Interviewer: Which surface does this minibinder cover on its target, a PIN domain-containing protein from Thermococcaceae?

Designer: A helix bearing both hydrophobic and charged side chains, the exposed strand after it, and neighbouring loops and helices. All structures and binding outcomes here are computed, not measured.

Interviewer: The target sequence is: MIVVDASVLVRVLLKEPGWEEIEIDSSTATLDYAFVEGTNAIWKAIRRGRATEEAGRNLITVLKLIGEGMLTFEAQNFFERGLEIALGENITIYDALYIALAEALKADFLTADEKQYLAAKNYVNARLLR

The 94-residue binder starts as: RRRRFRNVEDLTEDDIERASRIAGIIQRVFDAVQFFAENVDDSEEGREAAEELLELLERLLEAIREGDDDAAAEVLREIDRLMERVRERARRRQ

A model of the two together, with the target as the first chain:
Amino acid sequence: MIVVDASVLVRVLLKEPGWEEIEIDSSTATLDYAFVEGTNAIWKAIRRGRATEEAGRNLITVLKLIGEGMLTFEAQNFFERGLEIALGENITIYDALYIALAEALKADFLTADEKQYLAAKNYVNARLLR
Amino acid sequence: RRRRFRNVEDLTEDDIERASRIAGIIQRVFDAVQFFAENVDDSEEGREAAEELLELLERLLEAIREGDDDAAAEVLREIDRLMERVRERARRRQ
Repeated sequence: MIVVDASVLVRVLLKEPGWEEIEIDSSTATLDYAFVEGTNAIWKAIRRGRATEEAGRNLITVLKLIGEGMLTFEAQNFFERGLEIALGENITIYDALYIALAEALKADFLTADEKQYLAAKNYVNARLLR
Repeated sequence: RRRRFRNVEDLTEDDIERASRIAGIIQRVFDAVQFFAENVDDSEEGREAAEELLELLERLLEAIREGDDDAAAEVLREIDRLMERVRERARRRQ
């Protein structure tokens, strides 16, 4: 069982460097909020000229397909523990919620964000995707 | 729509098996999208193929959400046929 955050999801979705090494399978879990973050990343890509609006609609379909192949948990069930972690590590609740999920699942945690990794390794077995 | 889990305890072996089957389908989608990015040009035929792929991906998503394995398999075969048409077009241009 491995938990991924939105940084990993976005890398796969937008085919950022190293995306080929990421495997999303039946043991991959995330929060429902990750797909909101993925949608925001599509919007940013359009604003920055990396994608057209038409390509953006296609990417939403791909994002939804990726979500169907994952185990998705409701973020609100982790708010209390997420807040404790956020306060303890001085990170946002948005980041801490993924750590809380990994902790509850007794799962490894994969992120592409170094700040997230440094916080997470104090709670779970974390790995940083280079 | 895929079930969202409220608690860690709600996760069953059947949920894992369903996710595994769908993940295999998603890998084939990634392979198809990559193939189109590498082999489809900006011609009218290329644009038509890209539009057809999008329609097939929408149908695939619907089939997956409905749990209709036969429909999903049919859509995947249509994607394979589309990829073969694109491959044949690329050969004629060489």

Each mutation is made in the template, the best binder so far. A19, in the binder's first helix, rests against target S26. Is A19S predicted to enhance affinity, reduce it, or be neutral?

Designer: It is predicted to enhance it, so this mutant becomes the template. Serine keeps that contact, reaches target L71 and hydrogen-bonds to the backbone of target G69. Its small hydroxyl probably satisfies that backbone without crowding it.

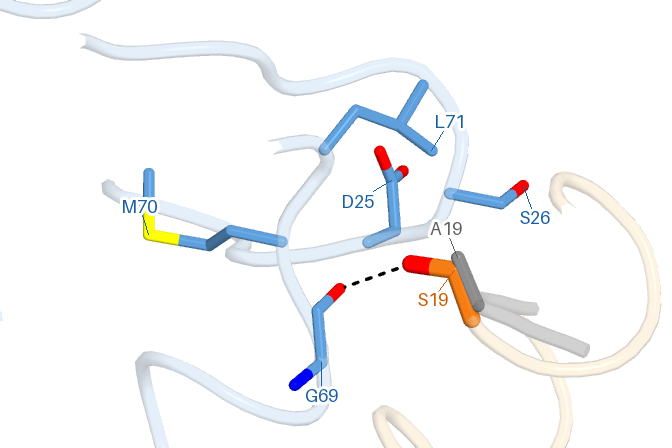
A19S beside target S26, G69 and L71, with the old side chain gray, the new one orange and target residues blue. Each close-up shows one of several predicted models, with close polar atoms joined by dashes; the discussion ignores those that don't recur across predictions.

Interviewer: R2, in the binder's opening loop, touches target E68 and hydrogen-bonds to target G67 and T72. What does R2G do to the complex's predicted strength?

Designer: Nothing notable, and the template stays. Glycine only grazes target E68, suggesting those bonds contribute little.

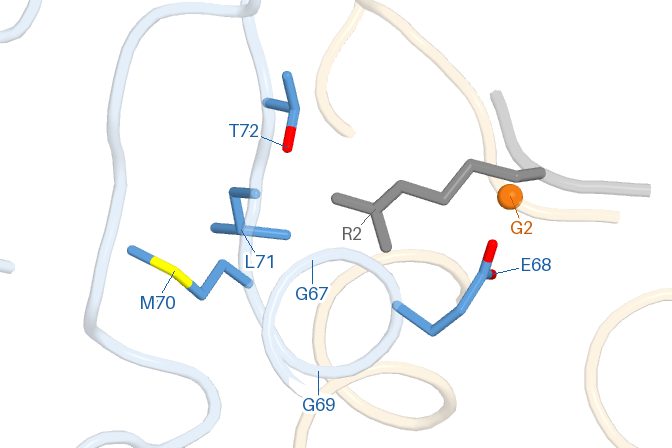
R2G near target G67, E68 and T72.

Interviewer: L61, in the binder's second helix, lies against target K64 and L65. How does L61K affect the modelled bound state?

Designer: It is greatly destabilised. Lysine retains only target L65, while binder R18 loses its salt bridge and binder S19 its hydrogen bond. A positive charge probably sits poorly beside target K64.

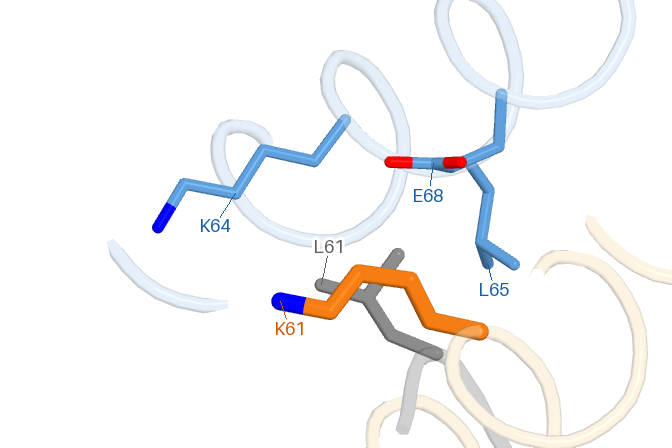
L61K beside target K64, L65 and E68.

Interviewer: Binder loop residue F5 contacts target L71 and F73, pairing its backbone with target T72 and E74. Does F5W reduce predicted binding?

Designer: Yes, it does. Tryptophan keeps those interactions and also presses on target T72. Its bulk may shift the loop, whose other contacts thin out.

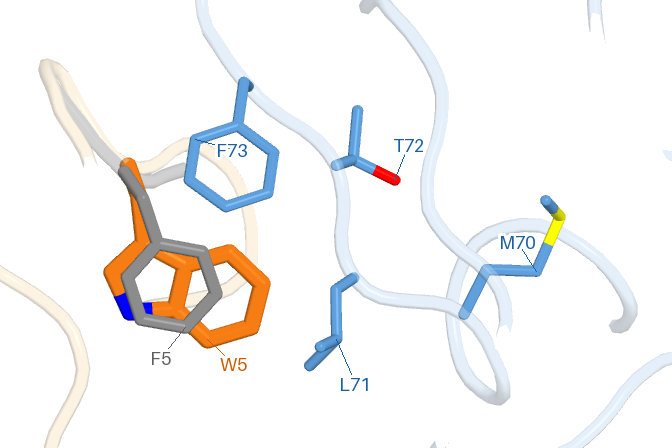
F5W against target L71, T72 and F73.

Interviewer: Next door, binder R4 touches target E74 and forms a salt bridge with target D32. Is R4Q a stronger or weaker predicted binder than the template?

Designer: A weaker one, as modelled. Glutamine still meets target D32 but cannot pair charges with it, which is the likely cost.

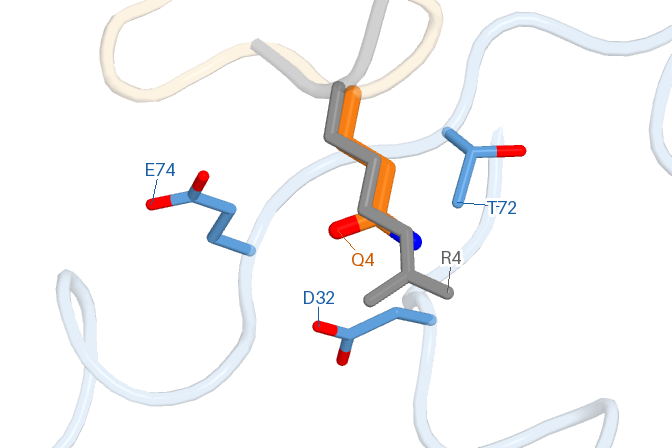
R4Q near target D32, T72 and E74.

Interviewer: R47, in the binder's second helix, just brushes target E54. Would one expect R47Q to bind less well?

Designer: No, comparable binding is expected, and the template stands. Glutamine finds no lasting target contact, so the position seems peripheral.

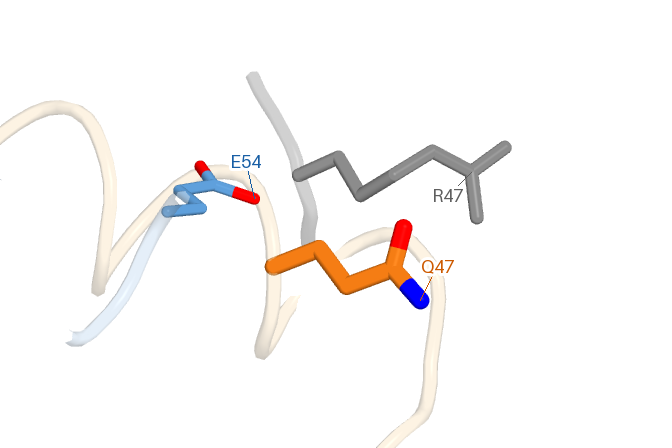
R47Q near target E54.

Interviewer: D15, in the binder's first helix, hardly reaches target L71. How would you classify D15E?

Designer: As affinity-reducing, in the prediction. Glutamate makes the same faint contact. Binder R2 and R6 lose interactions farther away, but nothing local explains the result.

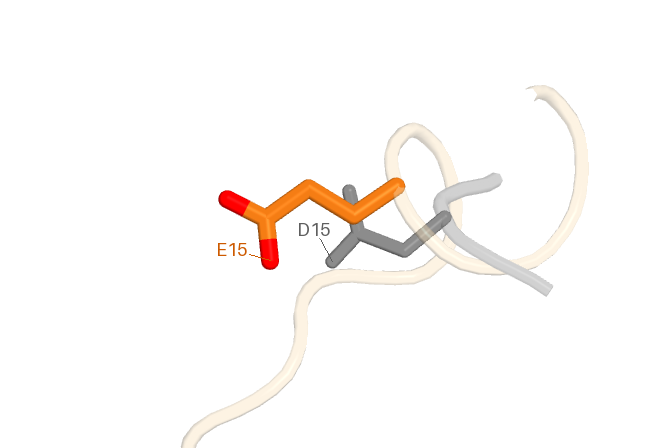
D15E, with no target residue close enough to draw.

Interviewer: What does D15N, at that same marginal contact, do to the complex?

Designer: It is predicted to weaken it greatly. Asparagine has no steady target partner, and the same loop interactions go. Aspartate might support the binder's own shape, but that is conjecture.

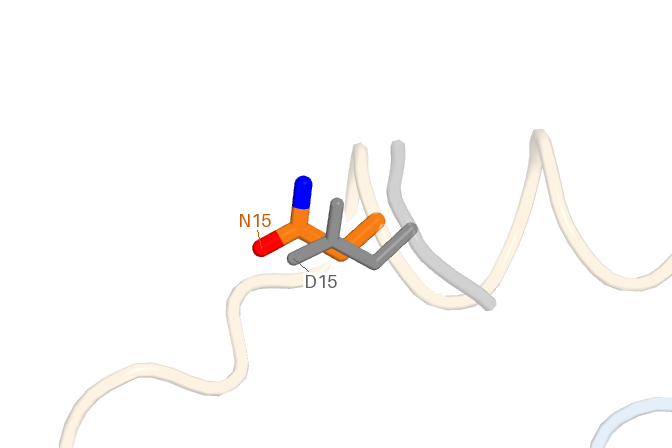
D15N, with no target residue near enough to show.

Interviewer: Binder S19 touches target S26 and L71 and bonds to the target's G69 backbone. How would you characterise the bound state with S19Y?

Designer: As strongly destabilised in the model. Tyrosine adds target M70 but gives up the hydrogen bond, and binder F5 slips off target L71. The ring is probably too large here.

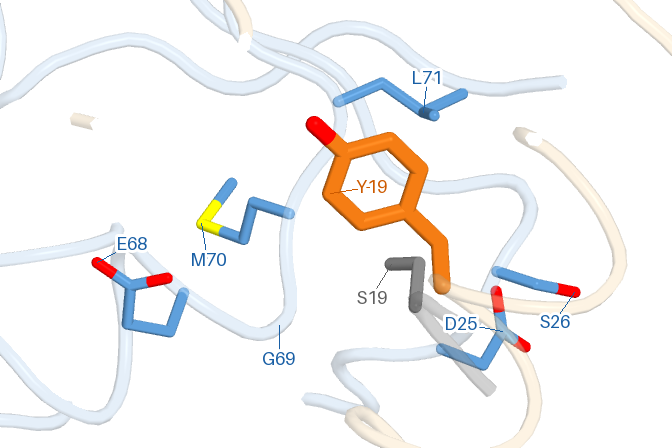
S19Y among target S26, G69, M70 and L71.

Interviewer: Back at binder F5, over target L71 and F73, does F5Y reduce predicted binding?

Designer: Yes, predicted binding falls. Tyrosine preserves the packing and backbone pairing, though binder R6 loses its salt bridge and binder V8 leaves target A104. Even an added hydroxyl may disturb the loop's fit.

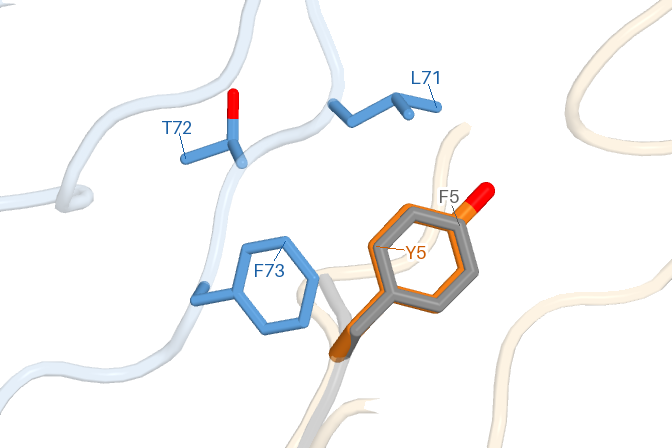
F5Y against target L71, T72 and F73.

Interviewer: L61M replaces the leucine lying on target K64 and L65. Is that predicted to be a stronger binder or a weaker one?

Designer: A much weaker one, by prediction. Methionine touches both residues, but binder L60 loses target L65. Hydrophobicity alone seems insufficient, and leucine's branched shape may matter.

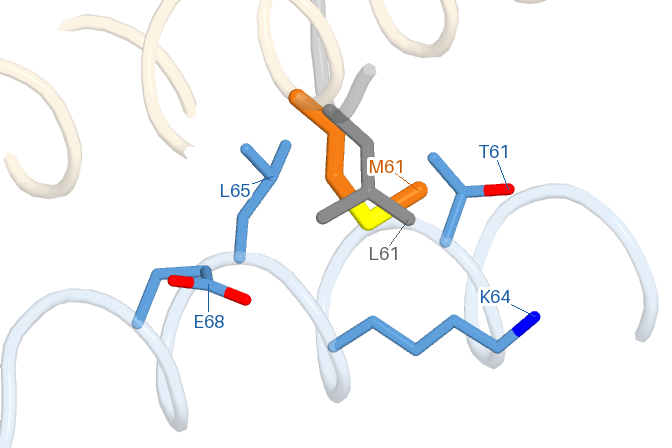
L61M beside target T61, K64 and L65.

Interviewer: I22, in the binder's first helix, covers target E68 and G69. Is I22S expected to bind less well than the template?

Designer: Yes, weaker binding is predicted. Serine hydrogen-bonds to the target's E68 backbone but loses G69, and binder R18 loses its salt bridge. The new bond apparently cannot repay those losses.

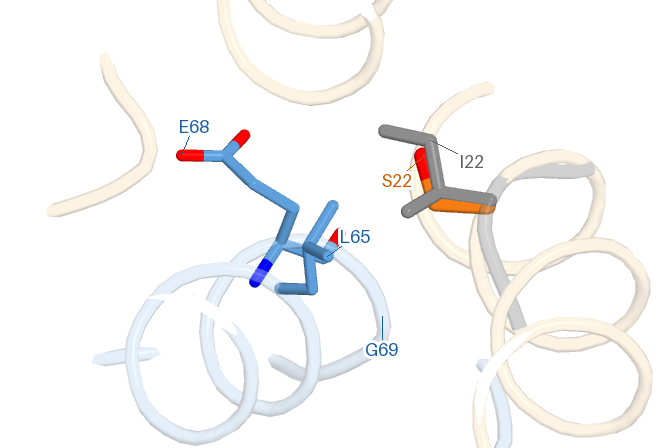
I22S near target L65, E68 and G69.

Interviewer: L61P also changes the binder's contact with target K64 and L65. Is it enhancing, reducing or neutral?

Designer: It sharply reduces predicted affinity. The mutant cannot be placed reliably on the target, so its contacts are unknown. Proline lacks a backbone amide hydrogen and may disrupt the second helix.

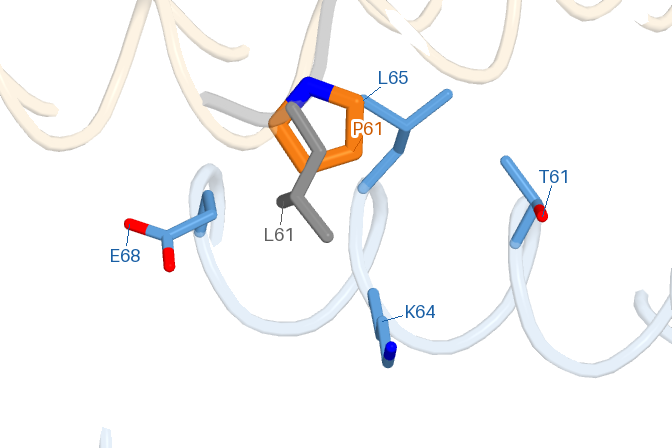
L61P with target T61, K64 and L65.

Interviewer: Further along that helix, binder R65 forms a salt bridge with target E68. What does R65F do to the complex's computed strength?

Designer: It weakens it severely in the prediction, leaving the binding arrangement uncertain. Trading a charge pair for a potentially exposed aromatic ring is a plausible cause.

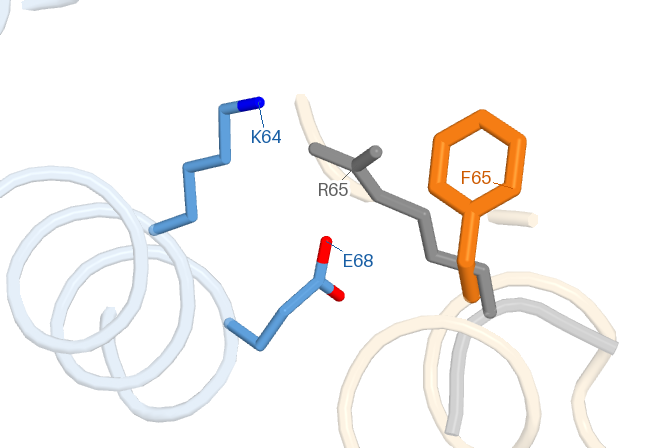
R65F with target K64 and E68.

Interviewer: A23, in the binder's first helix, touches target D25. What is the impact of A23L on the bound state?

Designer: The modelled state is stabilised, and A23L joins A19S in the template. Leucine spans target I24, D25 and G69, probably filling space that alanine leaves empty. Binder R6 loses its salt bridge to target E74 here too, so that loss alone is a poor explanation for earlier setbacks.

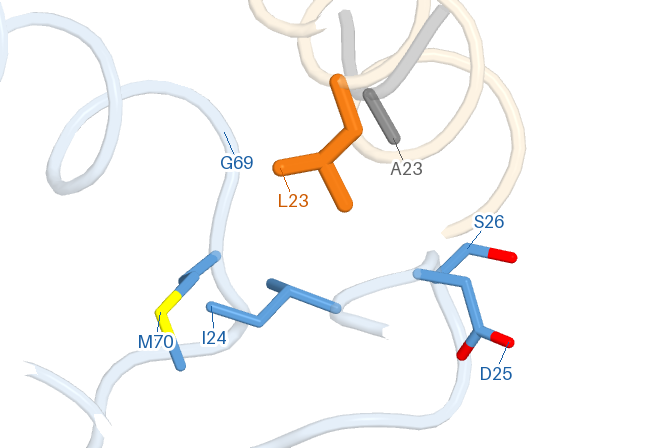
A23L among target I24, D25 and G69.

Interviewer: In this template, binder S19 still meets target S26 and bonds to target G69. Does S19R reduce predicted binding?

Designer: Yes, it reduces it. Arginine touches target S26, G69 and L71, but its hydrogen bond goes to the S26 backbone instead. As with tyrosine, extra bulk seems a poor substitute for serine's bond.

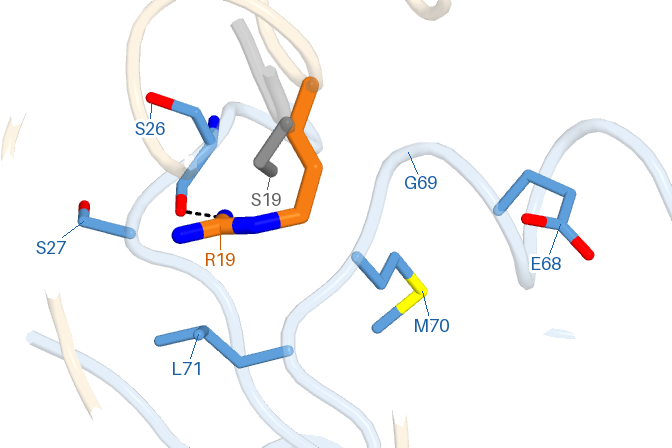
S19R among target S26, G69 and L71.

Interviewer: F30, in the binder's first helix, sits on target V12, V62 and I66. Is F30L predicted to be stronger or weaker than the template?

Designer: It is a stronger predicted binder, and the mutation is kept. Leucine exchanges target I66 for L13, while binder D31 gains a salt bridge with target K15 and binder L23 reaches target M70. The smaller side chain may let the helix settle better.

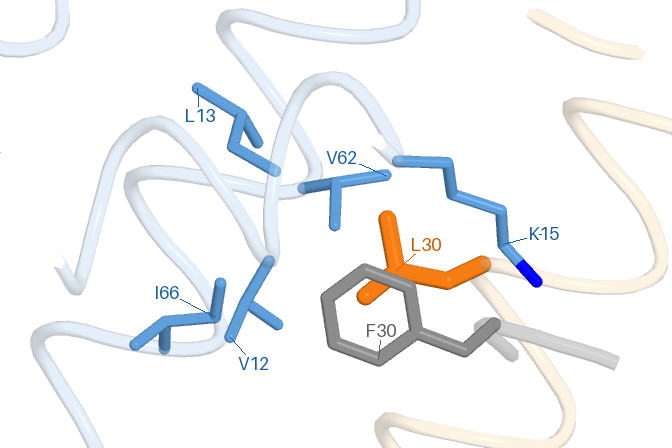
F30L among target V12, L13, K15, V62 and I66.

Interviewer: Binder loop residue V8 leans on target L105. Would one expect V8P to bind less well?

Designer: No, similar binding is expected, so valine stays. Proline holds the same contact, and the loop presumably accommodates its rigid ring.

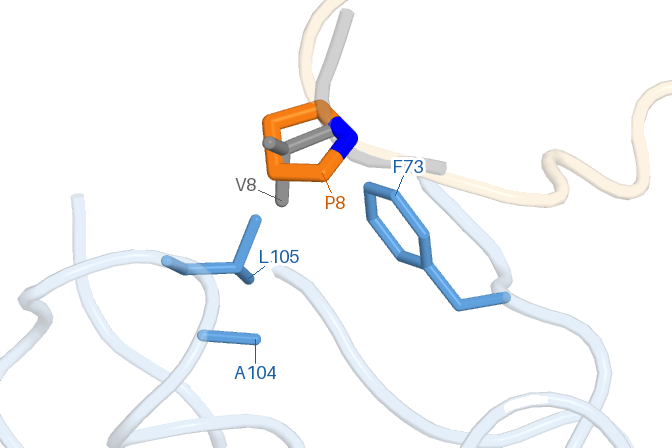
V8P near target F73, A104 and L105.

Interviewer: Which design comes out best overall?

Designer: The one carrying A19S, A23L and F30L. It is predicted to bind far better than the starting design, with a confidently modelled interface.

Its sequence is: RRRRFRNVEDLTEDDIERSSRILGIIQRVLDAVQFFAENVDDSEEGREAAEELLELLERLLEAIREGDDDAAAEVLREIDRLMERVRERARRRQ

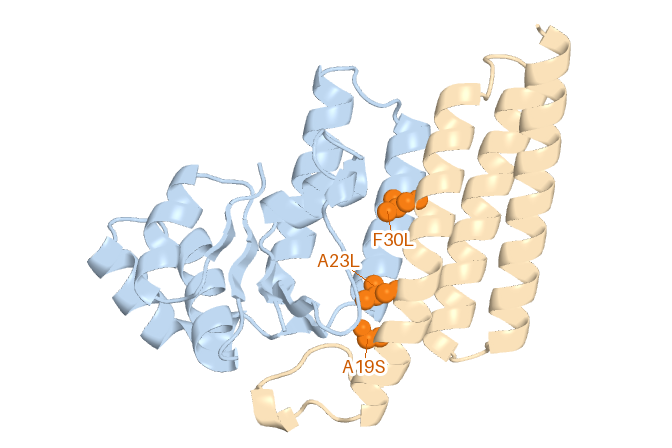
The final complex, with the target pale blue, the binder pale orange and the side chains changed by A19S, A23L and F30L as orange spheres.

Interviewer: What does this target want from a binder?

Designer: The predictions favour side chains sized closely to their sites. On the binder's first helix, that means serine at 19 to bond with the target's G69 backbone, isoleucine at 22, leucine at 23 to reach the loop around target I24, and leucine at 30 for the hydrophobic patch of target V12, L13 and V62.

On the second helix, they favour leucine at 61 against target L65, and arginine at 65 to pair with target E68. In the opening loop, they favour arginine at 4 for target D32, and phenylalanine at 5, where the binder's backbone pairs with the target strand. Aspartate at binder position 15 is worth keeping, though its role is unclear. Binder positions 2, 8 and 47 each tolerate the one mutation tried.

The predictions argue against bulky residues at binder position 19, larger aromatics at 5, shrinking 22 to serine, removing the positive charge at 4 or 65, and putting lysine, methionine or proline at 61.